# Mutating a helical minibinder against a bacterial DUF1795 domain

A phenylalanine on one of the target's strands lay amid the site examined here, with other hydrophobic residues nearby and charged loops around them. The target was a bacterial DUF1795 domain-containing protein, and the binder was a 64-residue helical design.

Target sequence: MALLVAPTMAQPPTQGRDEPVTRFEQFMLTKGTVRVREYYEVGSLRGSLGSATFQVARAYTPGQRDYLLALQIHVTESGRLNRDRVGILDAEEVASLAAAIPQMTRMAETLRQGQDAQNTEVDFKGGSIQLTFFISKRGGAREGLAIKAGEIDSVTAFFEITDLGKIGDLLTQATAKIRELQQKR

Starting binder: SEDEDEAEDLLAEWMRKLAEKDSFATFLFVDGYLDVMELIENGESPKPALQAMRDALRKKGVIQ

Here is the predicted structure of the unmutated complex.
């Protein structure tokens, strides 16, 4: 439904609080023209608290050849209010995040074998998404993974560190979809 | 129940404050959150667990 009242069951993408940090977000602030957004489902991940849904998005103005490609991650928090927020990565940032997953996975494996620090946080920020894991020196139950969308009034979902592999798989699928769309005009 | 609703609201507020700080205490909060929800599901009072979590968050400076 293309009503001015967007899907009323979920909060629309964040407006006004955060400055746009991607070309995709900047384009979507354009006024006075018709804007088209296409969404291509990739998959979702249910966390220990909250969830994340991954979609490739394409945006353009009708009649223009140029378009933008991005990954949208819909992060939904746990709780009665069930707030959600969309974080955006431009196409090149998706590649950077995908490349970071093996590094973060190897770091987690190393830290689990032993670390001098009482707690370690490792993160990657791309676009309006931040991926963070943390590991405690003792008590192996003190570890986890978080996906955060936005900066001000952000929404965070929590996962297991072993979900890094699943995130990597979703990013591979997103990258393949982006490449497919780049080959089409 | 009112106690269950209050617990869920409080846990959601604390989660937001932790997420804003990117605190290394975030993983401790997740474990506590799940423990509280389990108590509620079992019909037990969440208040002692919530008080312990509140005290820890204050000590870390996440809340007043």
């Amino acid at each position: 439904m293309a009503l001015l009242v967007a899907p009323t069951m979920a909060q629309p993408p964040t407006q006004g609080r955060d400055e746009p940090v991607t070309r995709f977000e900047q384009f979507m602030l354009t006024k006075g023209t018709v804007r088209v957004r296409e969404y291509y489902e990739v998959g979702s991940l249910r966390g220990s608290l909250g969830s994340a849904t991954f979609q490739v998005a394409r945006a353009y103005t009708p009649g223009q050849r140029d378009y933008l490609l991005a990954l949208q991650i819909h992060v939904t928090e746990s709780g009665r209010l069930n707030r959600d927020r969309v974080g955006i990565l431009d196409a090149e940032e998706v590649a950077s995040l995908a490349a970071a997953i093996p590094q973060m996975t190897r770091m987690a494996e190393t830290l689990r074998q032993g670390q001098d620090a009482q707690n370690t946080e490792v993160d990657f920020k791309g676009g309006s998404i931040q991926l963070t894991f943390f590991i405690s020196k003792r008590g192996g139950a003190r570890e986890g993974l978080a996906i955060k969308a936005g900066e001000i009034d952000s929404v965070t979902a929590f996962f297991e560190i072993t979900d890094l592999g699943k995130i990597g798989d979703l990013l591979t699928q997103a990258t393949a979809k982006i490449r497919e769309l780049q080959q089409k005009r | 129940s009112e106690d269950e609703d209050e617990a869920e609201d409080l846990l959601a507020e604390w989660m937001r404050k932790l997420a804003e700080k990117d605190s290394f205490a975030t993983f401790l909060f997740v474990d506590g959150y799940l423990d509280v929800m389990e108590l509620i599901e079992n019909g037990e009072s969440p208040k002692p667990a919530l008080q312990a979590m509140r005290d820890a968050l204050r000590k870390k400076g996440v809340i007043q």

All structures and outcomes below were predicted by a structural model and, though plausible, have not been tested experimentally. Each variant was compared with the parent, meaning the best design up to that point.

## V30L+L34H

The first variant altered two hydrophobic residues on binder helix 2. The starting design had no reliable bound pose, so neither had known contacts. The variant scored below the parent and also lacked a dependable pose, leaving the decline unexplained.

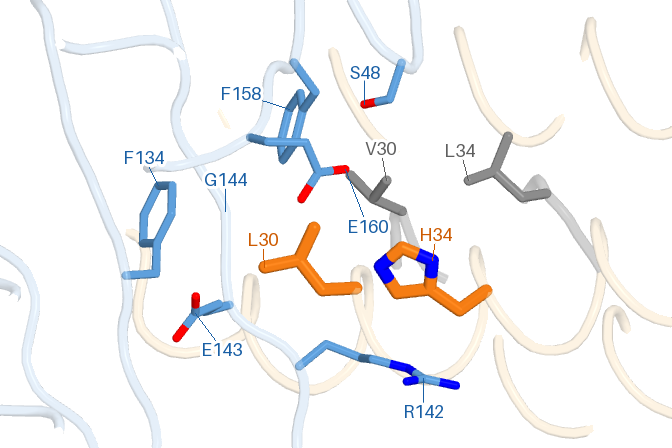
V30L+L34H near target F134, R142 and F158, with old side chains gray, new ones orange and target residues blue. Only one of the repeated predictions is pictured each time, with dashes for its possible hydrogen bonds; the text follows the consensus of the predictions, so the two can differ.

## D5L+F24Y+Y33S

These mutations removed a charge from helix 1 and changed two aromatic residues on helix 2, none with established contacts. Together they were expected to hurt. The binder's placement stayed uncertain, so no interaction could be blamed.

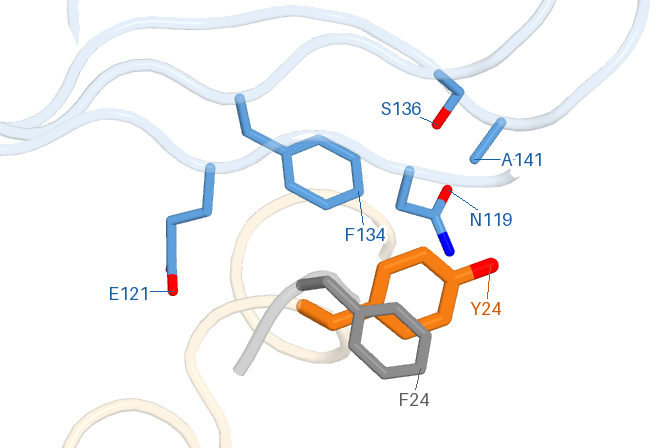
F24Y with target N119, E121 and F134.

## M15K+L28K

Lysine replaced a hydrophobic residue on each of the first two helices, again without known partners. This variant was predicted to bind worse and found no clear pose. Charges at these positions may have disturbed nonpolar packing.

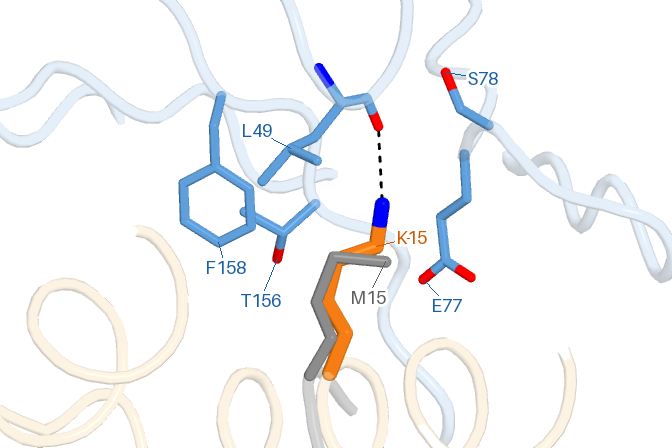
M15K with target L49, E77 and F158.

## D31G+E41D

On helix 2 of the still unplaced binder, one acidic side chain was removed and another shortened. The result was expected to be a stronger binder and became the parent.

A credible pose now appeared. G31 grazed target R142, while D41 made no lasting contact. Nearby, binder F27 packed against target F134, G144, L145 and F158. Glycine may have let the helix approach the target more closely, although the two mutations were not tested separately.

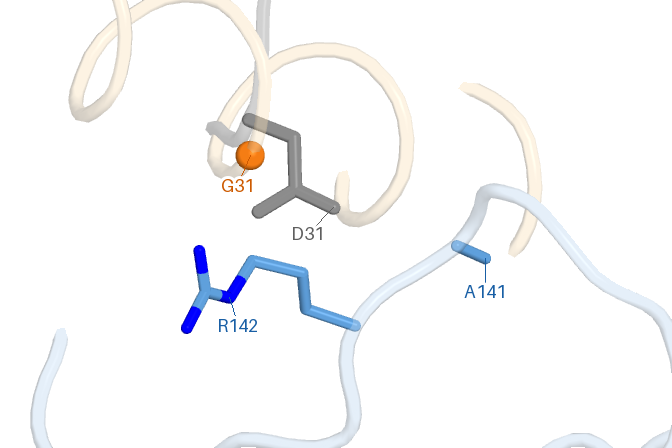
D31G with target A141 and R142.

## D22W+G31E

D22 sat in a binder loop with no consistent target contact, and G31 lay at the edge of target R142. Changing them to tryptophan and glutamate gave a variant that scored below the parent, with no reliable pose. Glutamate could in principle have paired with the arginine, but room at position 31 may have mattered more than charge.

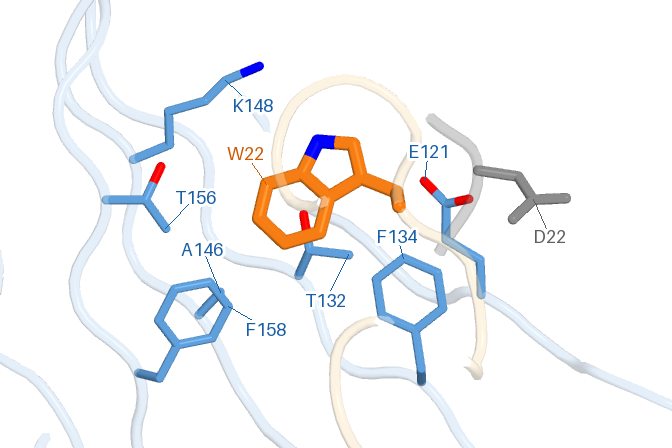
D22W with target E121, T132 and F134.

## A12K+F27L+G31Y

A12, on helix 1, brushed target S78, and G31 brushed R142. F27 filled the patch around target F134 and F158 and shared a backbone hydrogen bond with R142. The triple variant was predicted to bind far worse, and its pose became uncertain. Leucine probably covered less of the patch than the ring had, and the larger residues at 12 and 31 may have crowded the interface.

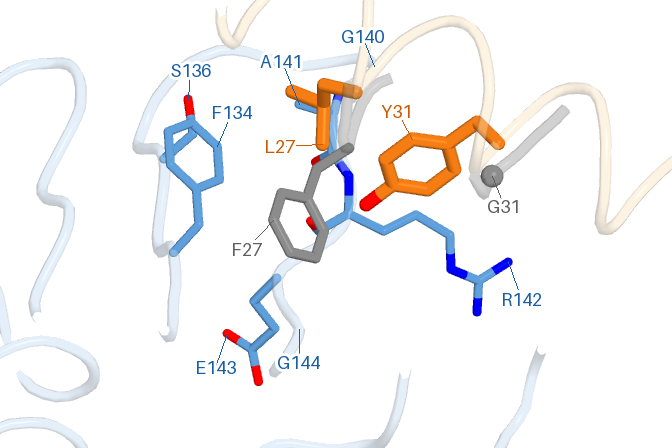
F27L+G31Y, overlaid on the parent's pose, with target F134, R142 and G144.

## F24Y+L34F

On helix 2, F24 rested against target F134, R138 and A141, and L34 against S48 and L49. Enlarging both was expected to hurt considerably. The model no longer placed the binder with confidence, perhaps because the added hydroxyl or the new ring did not fit.

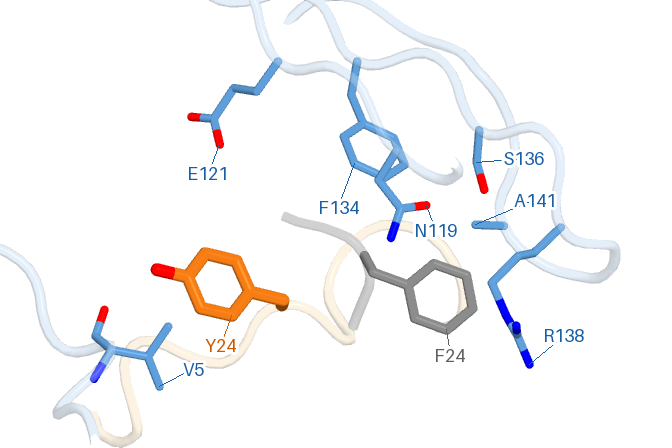
F24Y, overlaid on the parent's pose, with target F134, R138 and A141.

## F24M+G31M

Methionine replaced both F24, which packed by target F134, and G31, beside R142. This variant scored far below the parent and had no settled pose. Either mutation could have been responsible, but every variant that gave G31 a side chain lost the pose, suggesting that space there was tight.

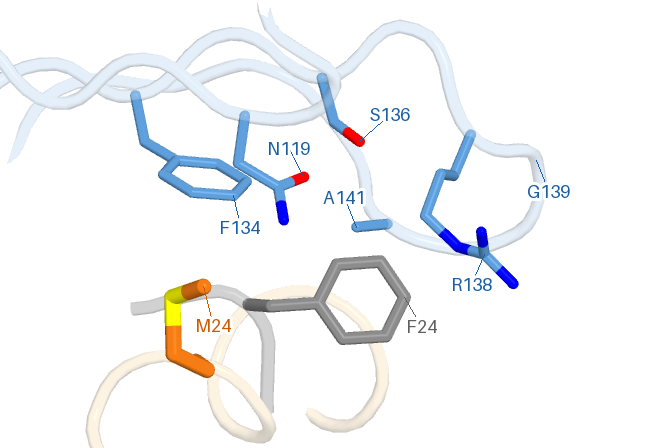
F24M, overlaid on the parent's pose, with target N119, F134 and A141.

## M15Q+F24D

Polar residues replaced M15, which lay against target F158, and F24, which lay against F134, R138 and A141. The variant was predicted to bind about as well as the parent, which was retained.

Q15 only skimmed target E77 and F158, whereas D24 kept contact with F134 and formed a salt bridge with R142. Binder E8 gained a salt bridge with target R80, and binder R16 lost one with E77. New charge pairs may have offset the reduced hydrophobic packing. Position 24 apparently did not require a ring.

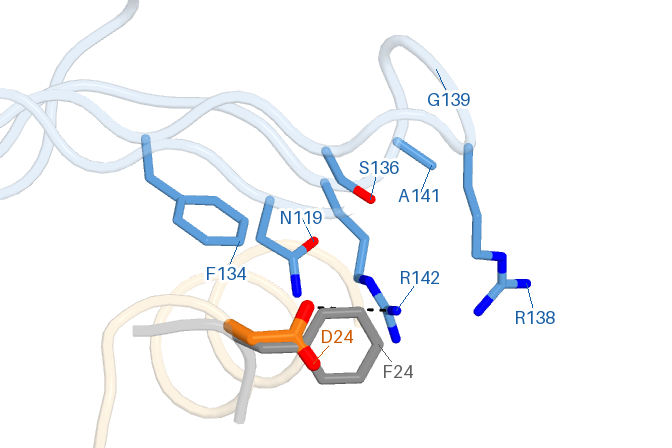
F24D with target F134, R138 and R142.

## S23M+V30I

On helix 2, S23 hydrogen-bonded to target E121 and touched F134, while V30 packed against L49 and F158. The variant was expected to be a weaker binder, and its placement was unreliable. Methionine could not supply the serine's hydroxyl bond, and isoleucine may have been too large for the space around V30.

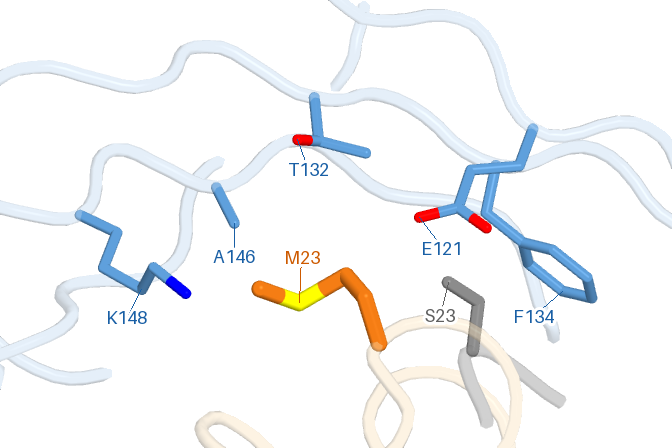
S23M with target E121, T132 and F134.

## E20W+Y33F

E20, on helix 1, had no persistent partner. Y33, on helix 2, packed against target L49 and hydrogen-bonded to S78. With both mutated, the variant scored level with the parent and was not carried forward.

W20 lay against target T132, A146 and F158, and binder D9 reached R80. F33 kept the L49 contact but lacked the hydroxyl needed for the S78 bond. The added packing brought no net gain, possibly because the lost bond offset it.

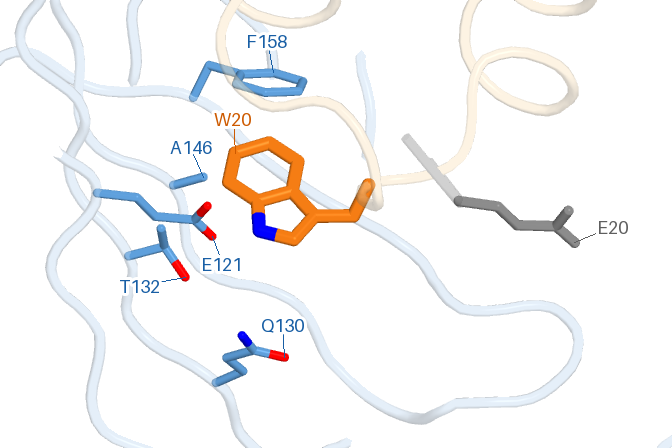
E20W with target T132, A146 and F158, with the parent overlaid on the variant's pose.

## E20D+F24M+L57A

Of these residues, only F24 steadily touched the target, at F134, R138 and A141. Neither E20 nor L57, on helix 3, did so. The combination was predicted to bind better and became the parent.

The pose shifted. D20 hydrogen-bonded to target S154 and to the backbone of D153 and S154, despite the like charge on D153. M24 packed against N119 and F134, and its backbone bonded to E121. A57 stayed clear of the interface. Binder L11, A12 and F27 gained contacts with target L49, L81 and T132, respectively, while the salt bridge between binder R16 and target E77 disappeared.

The shorter acid probably suited the loop's hydrogen-bond donors, and the flexible methionine may have accommodated the shift. The earlier decline with F24M+G31M may thus have come from M31, although no mutation was tested alone.

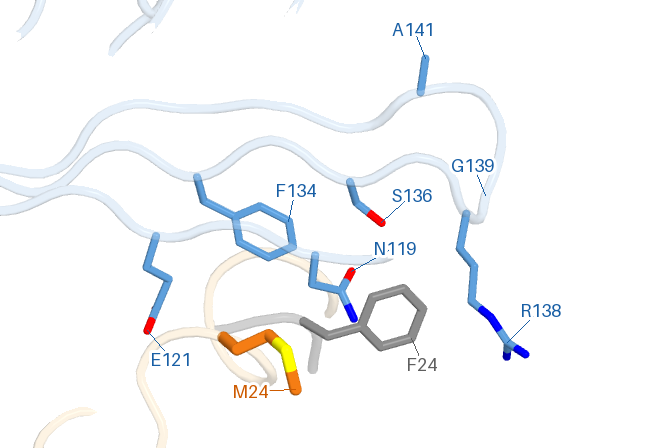
F24M with target N119, E121 and F134.

## R16F+L34S

In the shifted pose, binder R16 lay against target L81, and L34 made slight contact with S48. The double mutation was expected to hurt badly, and no trustworthy pose remained. These modest contacts did not readily explain so large a drop.

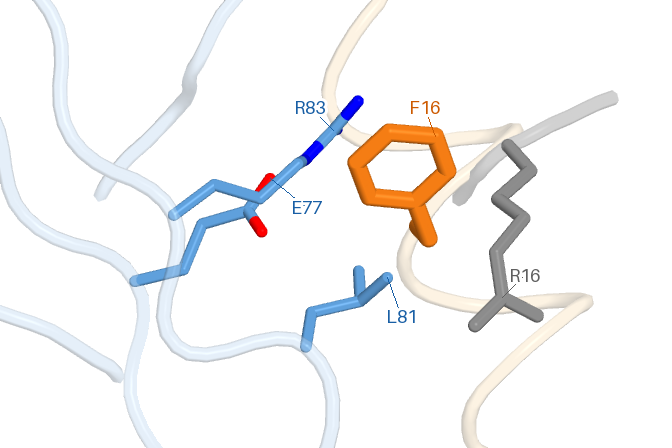
R16F, overlaid on the parent's pose, with target E77, L81 and R83.

## A12W+D20Y+V30Y

Aromatic residues replaced A12, against target L81; D20, bonded to the D153–S154 loop; and V30, against L49 and F158. The variant was expected to be a much weaker binder and could not be placed confidently. Tyrosine was unlikely to reproduce the aspartate's hydrogen bonds, and the rings at 12 and 30 probably overfilled their sites.

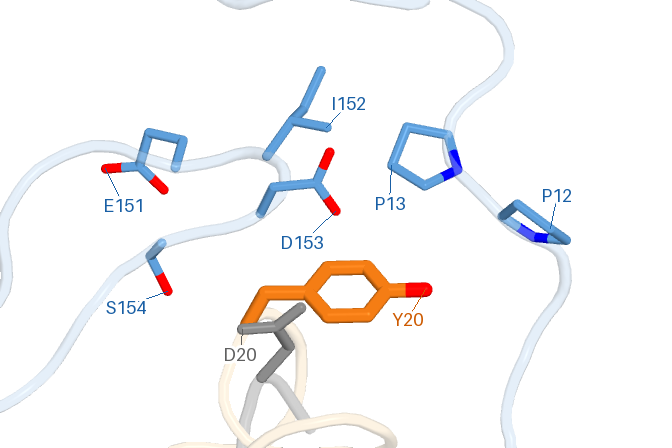
D20Y with target I152, D153 and S154.

## L18I+Y33F

L18, on helix 1, had no regular target contact, and Y33 now only grazed target L49. The variant scored far above the parent and replaced it.

I18 still made no steady contact, and F33 still touched L49 only lightly. Further along helix 2, however, L34 packed against target R142 and E38 formed a salt bridge with it, while L28 lost contact with that arginine. The mutated residues' own contacts did not explain the gain, which may have come from a subtle repacking of the binder. Y33F had also appeared in an earlier variant that scored level, but by now the tyrosine had no S78 bond to lose.

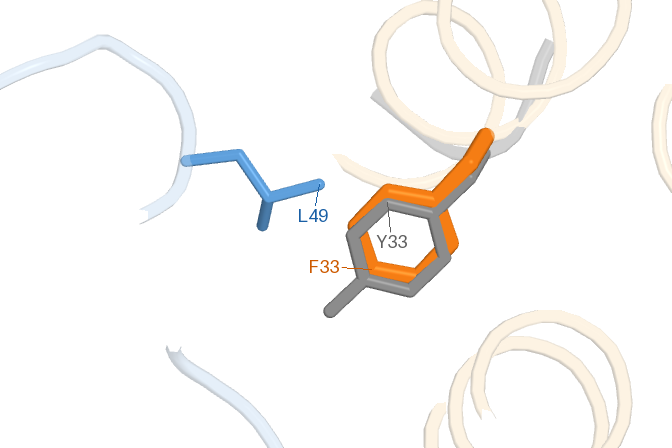
Y33F with target L49.

## M24F+E38Q

This variant restored phenylalanine at position 24, where methionine packed against target N119 and F134 and made a backbone bond to E121. It also neutralized E38, a salt-bridge partner of R142. It was predicted to bind much worse.

F24 kept the packing but lost the E121 bond, and Q38 had no stable contact. Binder F27 lost target T132 and F133, and L28 traded F134 for R142. The rigid ring may have displaced its neighbors in this pose, but its effect could not be separated from that of the lost charge pair.

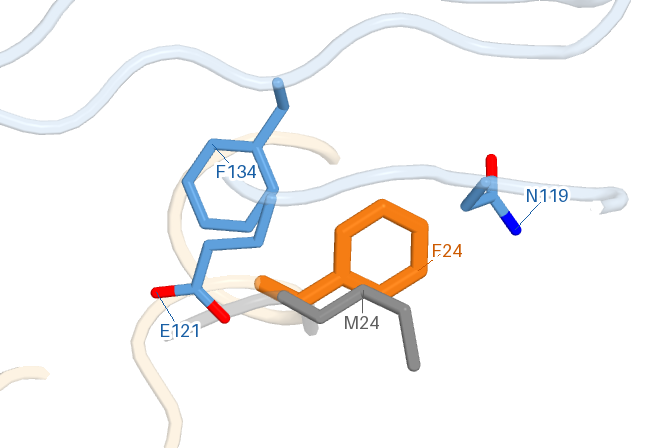
M24F with target N119, E121 and F134.

## D5W+D9Q+D35W

All three binder aspartates formed salt bridges, D5 and D9 from helix 1 to target R80, and D35 from helix 2 to R142. Replacing them gave a variant that scored well below the parent.

W5 packed against R80, Q9 scarcely reached it, and W35 made no consistent contact. Binder L34 and E38 also lost their hold on R142. Neutral packing was apparently a poor substitute for charge pairing with these arginines.

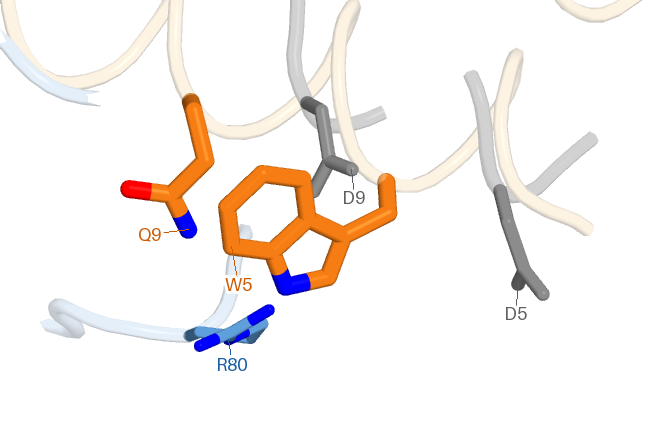
D5W+D9Q with target R80.

## D5S+L11F+V30I

D5 was paired with target R80, L11 packed against L49, and V30 against both L49 and F158. Mutating all three was expected to hurt substantially.

S5 made a hydrogen bond to R80 in place of the salt bridge. F11 and I30 kept the same partners, but binder L34 moved from target R142 to L49. The weaker interaction with R80 and extra bulk around L49 were both plausible causes.

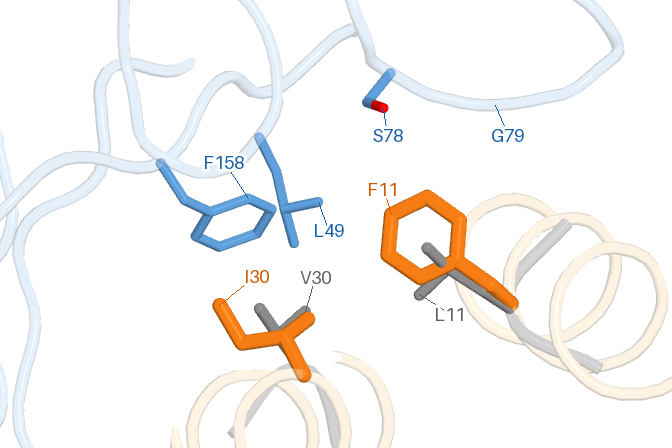
V30I+L11F with target L49 and F158.

## The final design

The best design carried L18I+E20D+F24M+D31G+Y33F+E41D+L57A. It was predicted to bind far better than the starting design, with a confidently modelled interface.

Final binder: SEDEDEAEDLLAEWMRKIADKDSMATFLFVGGFLDVMELIDNGESPKPALQAMRDAARKKGVIQ

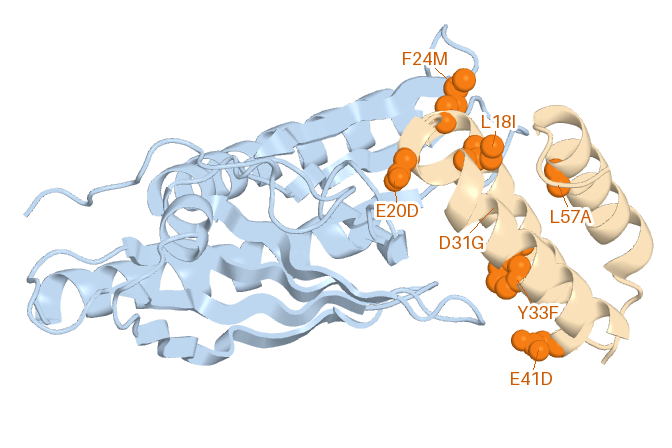
The final complex, with the target pale blue, the binder pale orange and side chains that differ from the start shown as orange spheres.

## What the predictions favored

The predictions favored a hydrophobic center on binder helix 2. F27 spread its ring across target T132–F134, G144–A146 and F158. Flexible M24 and L28 flanked target F134, M15, T26 and V30 met F158, and L11 and V30 covered L49. Small A12 fitted against L81.

Around this center, the model favored acidic side chains facing the target's arginines: D5 and D9 for R80, and D35 and E38 for R142, with L34 packed alongside. Short polar residues supplied hydrogen bonds, from S23 to target E121 and from D20 to the D153–S154 loop.

The changes to avoid were adding a side chain at G31, enlarging A12 or V30, shrinking F27, replacing L34 or S23, and neutralizing the acids that met R80 and R142. Every variant combined several mutations, so these preferences remained inferences from the predictions.